Q: The target is a bacterial nucleotidyltransferase family protein: MQNKSFFQKIILEFNKRNIRYILIGRQAVVLYGKPVTSFDYDLWVHPDDREKVFNILEKKGLSPSSTPEKKKPIVFFVKEFYKIDVFFVRKFGKLSFEECYERANIFKEGKFFIRVASPENLIKLKKMRHPLELKDKEDINFLKRFL

The starting minibinder is: MPLSEAELVEEQEEVFEEYDFDEEEREFFRRRFRESGYTSFSDSVNALLQDWSDFLYERLLRQ

Predicted complex (target, then binder):
């Protein structure tokens, strides 16, 4: 596949290496059909895959905000205008990784696939923000069409 | 049964050790817990991860 985005290349490698991830945040909303332009990505990753994720992202030229040895629950990885926030936690509020991972939707295009949080779980995640911004309210209203 | 003051302090220390928070991060979460309606510090931290990510990114931009 020619002309895959930089983010798609990351996901291809995550799939190849069997990384347990869930796409969350605004880019997940985009995949459900909301027209939004952003270079910010949010990934929920199982903590046991921390070292593999660091290896993959650093090899692709992203600079992490911390080291894997510090075991921070949140690390962001930056390259040019891309920012990828990775949440290395078993729980996000009351949501468990395992339950959200099993309920996630898989979007496929050929051999490419991406695991995306369900609309219900995306709404729950967005409602955790303090304060709840206008863009979050708009995303929540959009996602409700899939309930 | 609300946690005693000693139990709350112990819970905070367990969370700080689990995530290896530095002092600025610890103050961020203490402040947010005081301002919130949560009765468990652990629950407050787990719910504030997205807000914490914004805090860390803003801190990085100041460097």
């Amino acid at each position: 596949m020619q002309n895959k985005s930089f983010f798609q290349k990351i996901i291809l490698e995550f799939n190849k290496r069997n990384i347990r991830y869930i796409l969350i945040g605004r880019q997940a909303v985009v995949l459900y059909g909301k027209p939004v332009t952003s270079f910010d990505y949010d990934l929920w990753v199982h903590p046991d895959d921390r070292e593999k994720v660091f290896n993959i992202l650093e090899k692709k030229g992203l600079s992490p905000s911390s080291t894997p040895e510090k075991k921070k629950p949140i690390v962001f990885f930056v390259k040019e205008f891309y920012k990828i926030d990775v949440f290395f936690v078993r729980k996000f509020g009351k949501l468990s990784f395992e339950e959200c991972y099993e309920r996630a939707n898989i979007f496929k295009e050929g051999k490419f696939f991406i695991r995306v949080a369900s609309p219900e779980n995306l709404i729950k995640l967005k409602k955790m923000r303090h304060p709840l911004e206008l863009k979050d309210k708009e995303d929540i209203n959009f996602l409700k069409r899939f309930l | 049964m609300p946690l005693s003051e000693a139990e709350l302090v112990e819970e905070q220390e367990e969370v700080f050790e689990e995530y290896d928070f530095d002092e600025e991060e610890r103050e961020f979460f203490r402040r947010r817990f005081r301002e919130s309606g949560y009765t468990s510090f652990s629950d407050s931290v787990n719910a504030l991860l997205q807000d914490w990510s914004d805090f860390l990114y803003e801190r990085l931009l100041r460097q």

A: Every structure and every effect on binding described here is computed rather than measured.

Q: What happens with E25->Q in the binder's second helix and Q50->M in its third?

A: The pair is predicted to bind far worse. E25 forms a salt bridge with target K72, while Q50 lies against target F87, F92 and R129 and hydrogen-bonds to the backbone of L125. The changes remove a charge and a hydrogen-bonding amide, and either loss could explain why no reliable binding mode emerges.

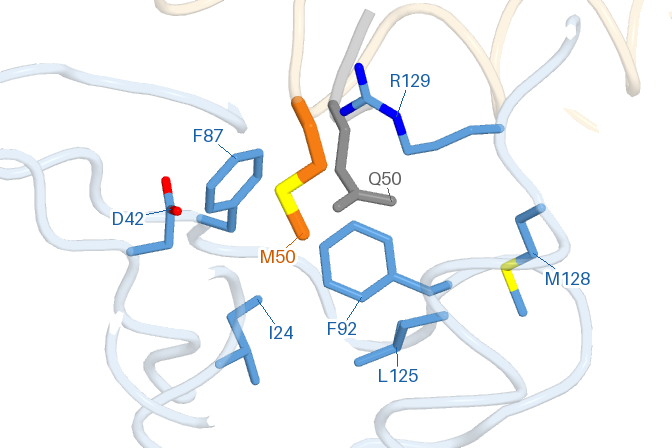
Q50->M near target F87, F92, L125 and R129, with the old side chain gray, the new one orange and target residues blue. Dashes in these pictures mark polar contacts in a single prediction; a bond that most other predictions lack is treated as absent in the text.

Q: And A47->M with L49->F, both in helix 3?

A: Predicted binding stays about level, so neither is kept. M47 rests on target G93 and M128, which alanine only grazes. F49 keeps leucine's hydrophobic partners, target I74, F87, V89 and F92, and adds P73. The extra contact brings no clear benefit.

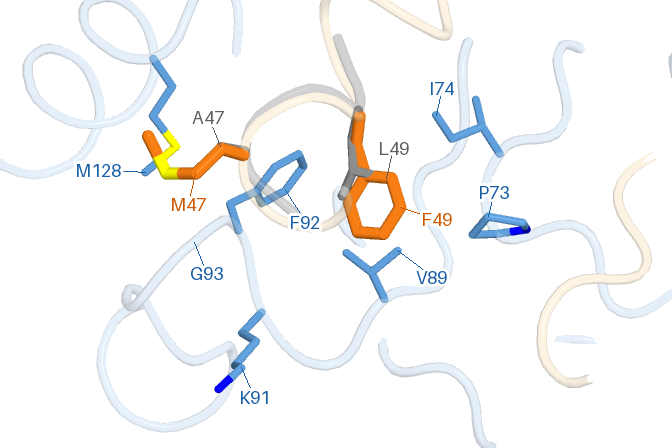
L49->F and A47->M with target P73, I74, V89, F92, G93 and M128.

Q: What about R32->Y in helix 2?

A: It is predicted to bind far worse. The arginine only brushes target H130, yet with tyrosine the binder cannot be placed with confidence. So slight a contact does not explain the loss.

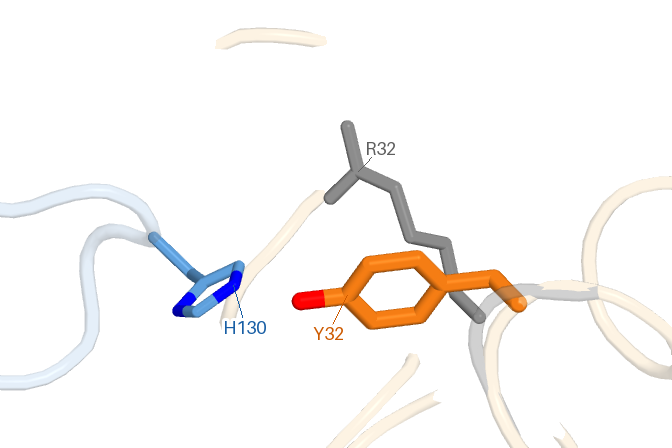
R32->Y beside target H130.

Q: How does Q50->R fare?

A: Worse, by prediction, and the arrangement of the complex becomes uncertain. Arginine can donate hydrogen bonds, but its length and positive charge may fit poorly where glutamine sits beside target R129.

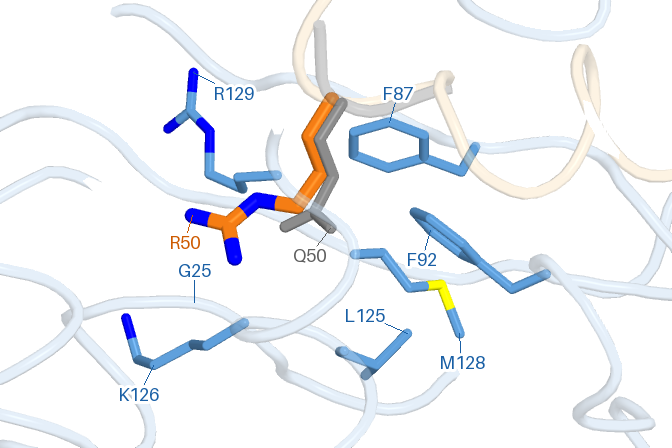
Q50->R among target F87, F92, L125 and R129.

Q: What does D20->H do in the loop after helix 1?

A: Modelled binding hardly moves, and D20 stays. Histidine adds a contact with target K71 and keeps the hydrogen bond to target K72. That bond uses the binder's backbone, which may be why the swap is tolerated.

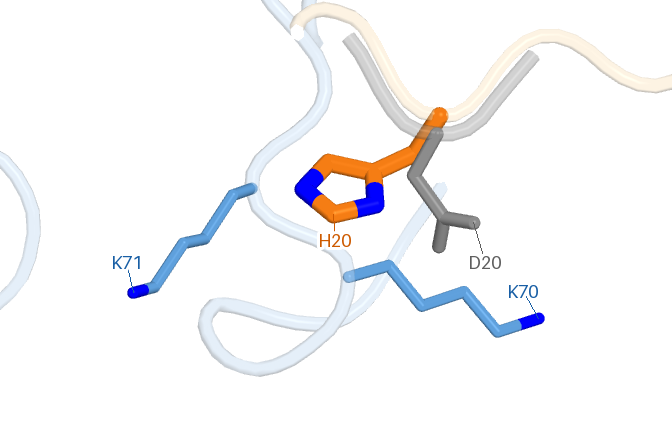
D20->H near target K70 and K71.

Q: Suppose helix 3 takes D51->Y and W52->R?

A: That design is predicted to bind far worse and has no dependable placement. In the working design, D51 hydrogen-bonds to the backbone of target H130, and W52 covers target P73 and I74. A charge on that nonpolar patch could be costly, but this step cannot separate the two changes.

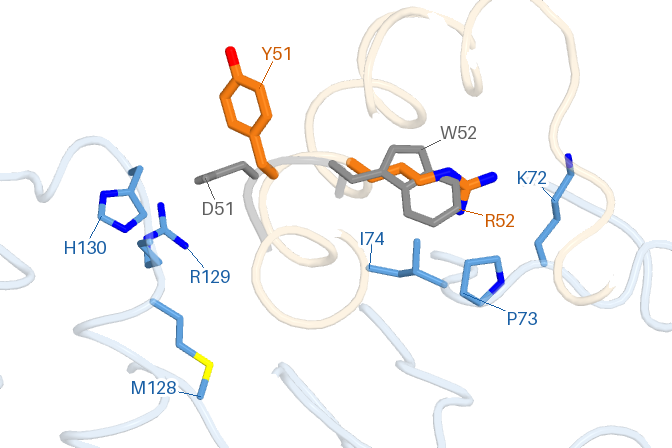
D51->Y and W52->R with target P73, I74, R129 and H130.

Q: And L49->M?

A: The prediction is essentially unchanged, so leucine remains. Flexible methionine touches the same hydrophobic cluster plus target P73, apparently doing the same job.

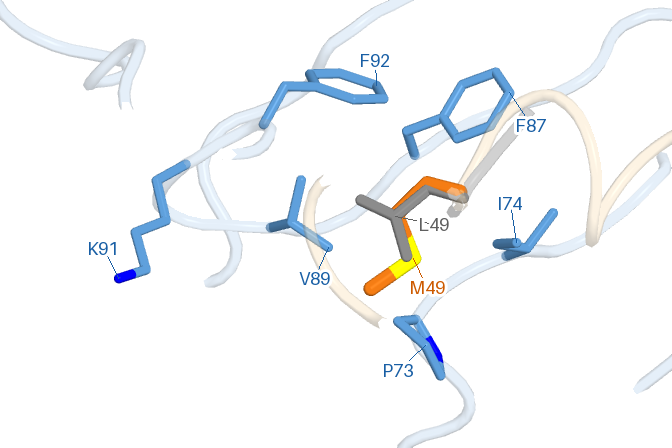
L49->M among target P73, I74, F87, V89 and F92.

Q: What comes of Q50->V?

A: Binding is predicted to be far worse, with no trustworthy structure of the complex. Valine's short, branched side chain cannot make glutamine's hydrogen bond to target L125, and it also suits a helix less well.

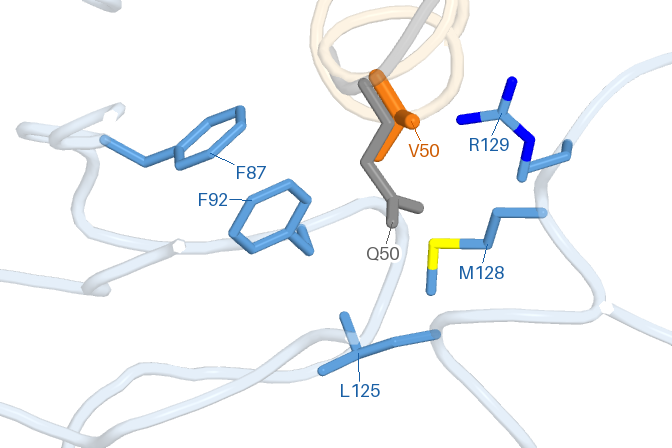
Q50->V near target F87, F92, L125 and R129.

Q: What about N46->Y in helix 3?

A: It is predicted to bind about as well and is not adopted. The ring adds packing against target V89 and K91, while the backbone-to-backbone hydrogen bond with target G93 persists. Asparagine's side chain therefore seems replaceable.

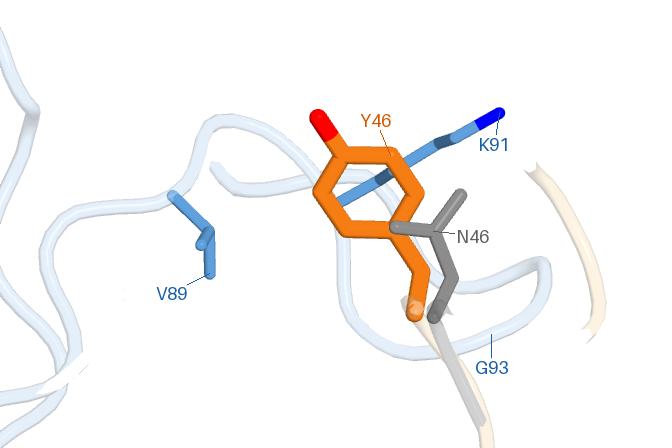
N46->Y with target V89, K91 and G93.

Q: And L60->K, toward the end of helix 3?

A: This is predicted to bind better and becomes the working design. Leucine scarcely reaches target F76, whereas lysine lies against it, as binder L56 loosens its own contact there. Lysine's long hydrocarbon stem may cover the ring while leaving its charge in water.

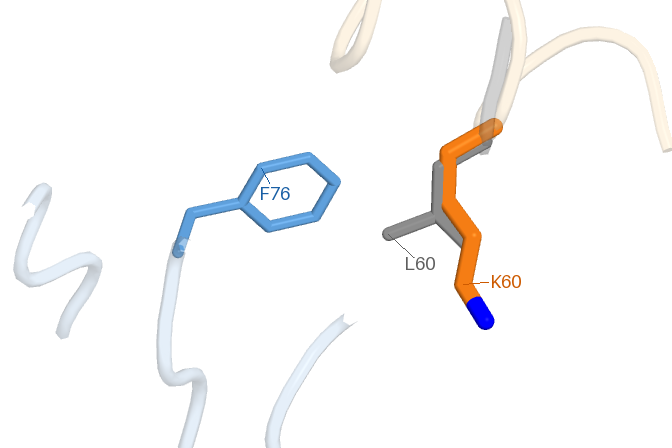
L60->K beside target F76.

Q: With K60 in place, what does L49->Y do?

A: It makes no real difference to predicted binding and is left out. Tyrosine keeps leucine's partners and adds target P73, while binder S53 stops packing against target I74. Position 49 seems to accept various large side chains with nonpolar surface.

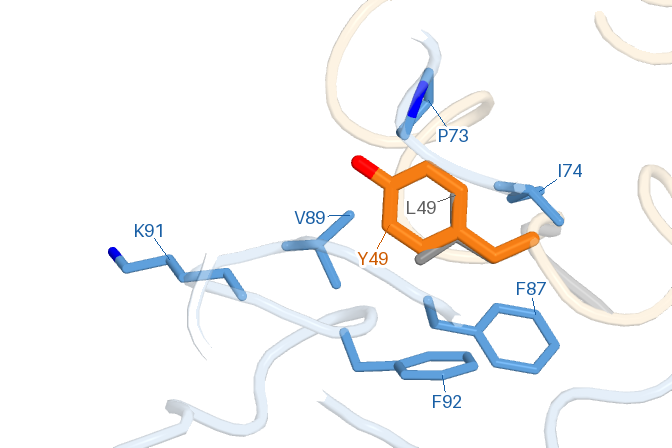
L49->Y among target P73, I74, F87, V89 and F92.

Q: How about D22->L, in the loop before helix 2, with L49->F?

A: Together they are predicted to bind worse. F49 again adds target P73, but binder K60 comes away from target F76. Position 22 has no lasting target contact in either form. Since F49 is tolerated in an earlier pair, the loop change may be responsible, though nothing isolates it.

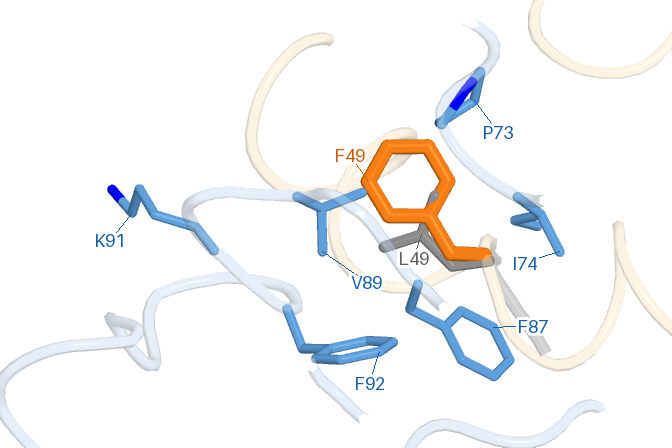
L49->F among target P73, I74, F87, V89 and F92.

Q: What follows from Y19->F in helix 1 together with Q50->G?

A: Predicted binding is far worse, and no convincing complex forms. Y19 rests on target P73, and phenylalanine would retain its ring. Glycine removes the whole Q50 side chain and tends to weaken helices, making it the likelier cause.

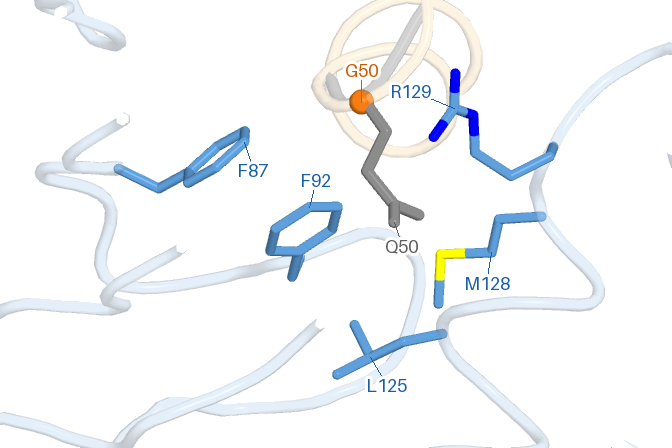
Q50->G near target F87, F92, L125 and R129.

Q: And Y19->F with L56->Y in helix 3?

A: This combination is predicted to bind worse. F19 keeps target P73 and adds V89, and Y56 lies against target F76, which leucine now only skims. These added contacts leave the decline unexplained.

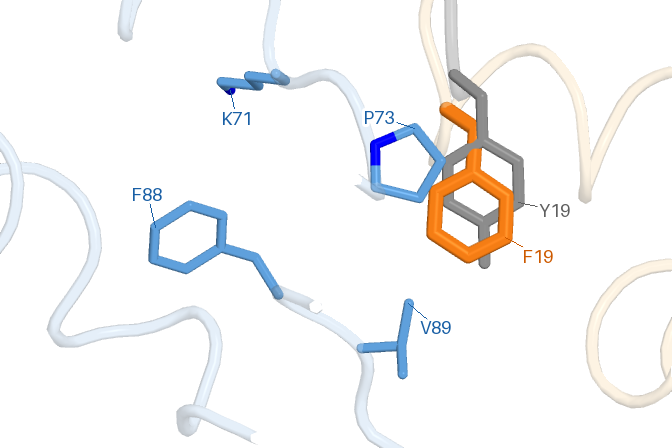
Y19->F with target K71, P73, F88 and V89.

Q: What if L56->Y is paired with N46->L?

A: The design is predicted to bind better, and both changes carry forward. L46 keeps the backbone bond to target G93 and adds packing there and on V89 and K91, while Y56 again meets target F76. Binder L49 shifts from target I74 and F92 toward P73. More nonpolar coverage may help, but the gain belongs to the pair.

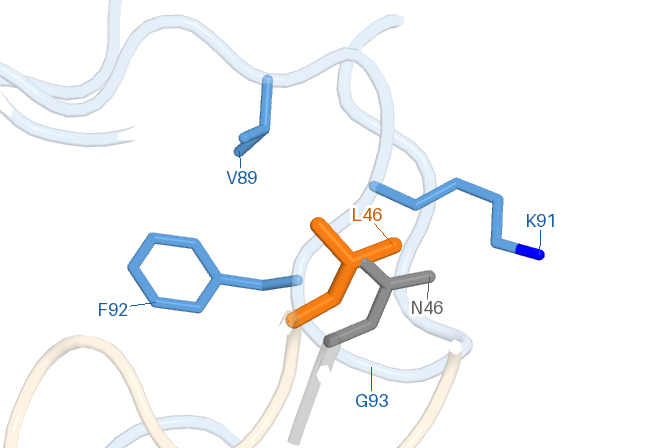
N46->L near target V89, K91, F92 and G93.

Q: From there, what about Y19->F with Y38->A, in the loop before helix 3?

A: Better binding is predicted, so both join the working design. F19 reaches target V89 as well as P73, and A38 settles against target H130, where tyrosine has no steady contact. Binder L46 trades target V89 for F87, L125 and M128. A smaller residue may let the loop approach more closely, although neither change is tested alone.

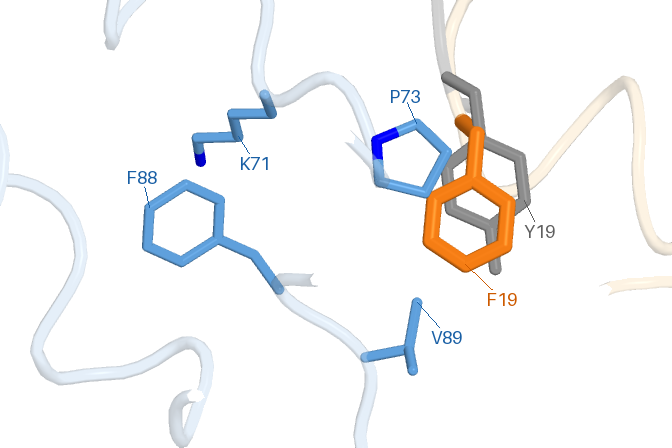
Y19->F beside target K71, P73, F88 and V89.

Q: What does Q50->G do by itself in this design?

A: It is predicted to bind far worse. Here Q50 leans on target F87 and hydrogen-bonds to R129, and glycine hardly reaches either. Binder L46 also loses target F87 and F92. A new salt bridge from binder D43 to target K91 apparently cannot compensate.

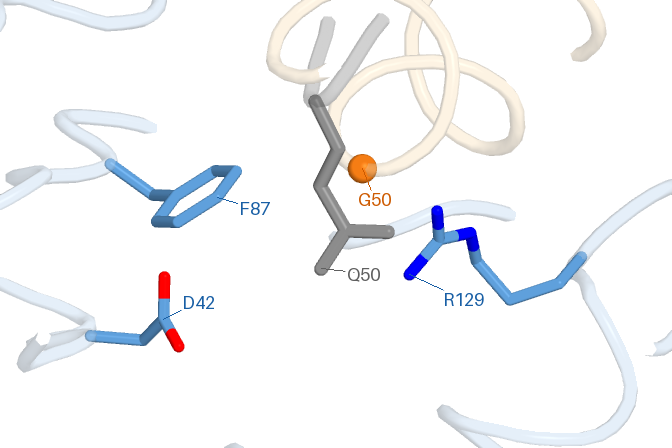
Q50->G with target D42, F87 and R129.

Q: And R32->K alongside Q50->G?

A: The modelled result is worse binding, so the working design stands. K32 hydrogen-bonds to the backbone of target H130, where arginine has no stable contact, and the binder shifts position. That bond may soften the loss, but glycine still leaves target F87 and R129 almost untouched.

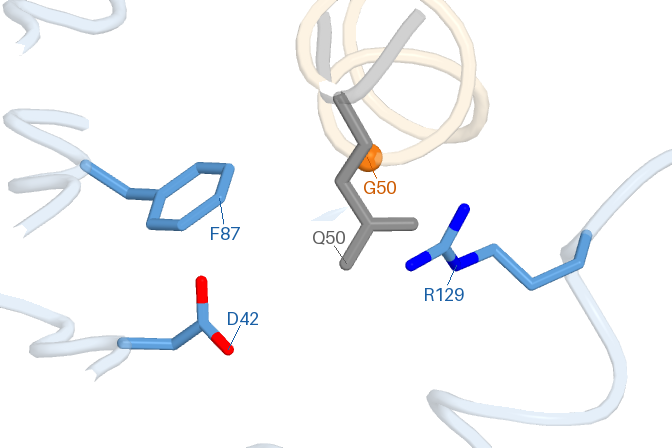
Q50->G near target D42, F87 and R129.

Q: Which design is best overall?

A: The one carrying Y19->F, Y38->A, N46->L, L56->Y and L60->K, which is predicted to bind far better than the start: MPLSEAELVEEQEEVFEEFDFDEEEREFFRRRFRESGATSFSDSVLALLQDWSDFYYERKLRQ

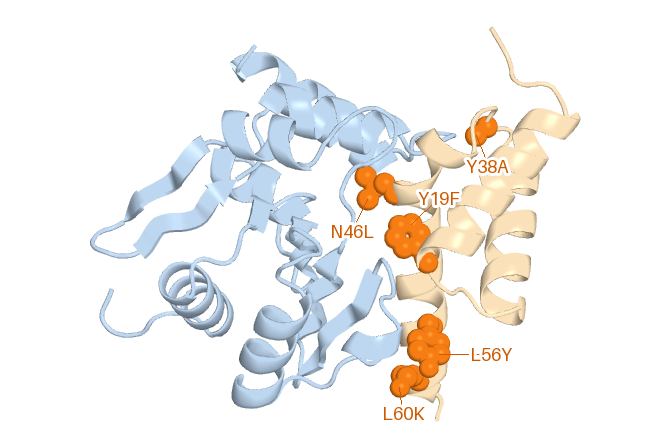
The final complex, with the target pale blue, the binder pale orange and side chains that differ from the start as orange spheres.

Q: What does this target want from a binder?

A: The predictions favor an interface carried by helix 3, with glutamine at 50 packing against target F87 and hydrogen-bonding nearby. Every design that replaces it fares worse. Around it they favor nonpolar coverage: L46 against target F87, F92, L125 and M128, and L49 against target P73, I74 and F87, where larger residues give no advantage. Binder Y56 and Y57 cover target F76. Lysine at 60 is the only change favored on its own, although its F76 contact does not persist in the final model.

Polar links flank this core: binder E25, D51 and D54 form salt bridges with target K72, R129 and K83 respectively, and binder S53 hydrogen-bonds to target K83 and D85. Binder F19 and F21 set their rings on target P73, and small A38 sits by target H130. The choices at 19, 38, 46 and 56 are supported only in combination.

The predictions argue against replacing Q50, placing tyrosine at 32, and pairing D51->Y with W52->R or D22->L with L49->F. They also warn against choosing a side chain merely because it touches more of the target.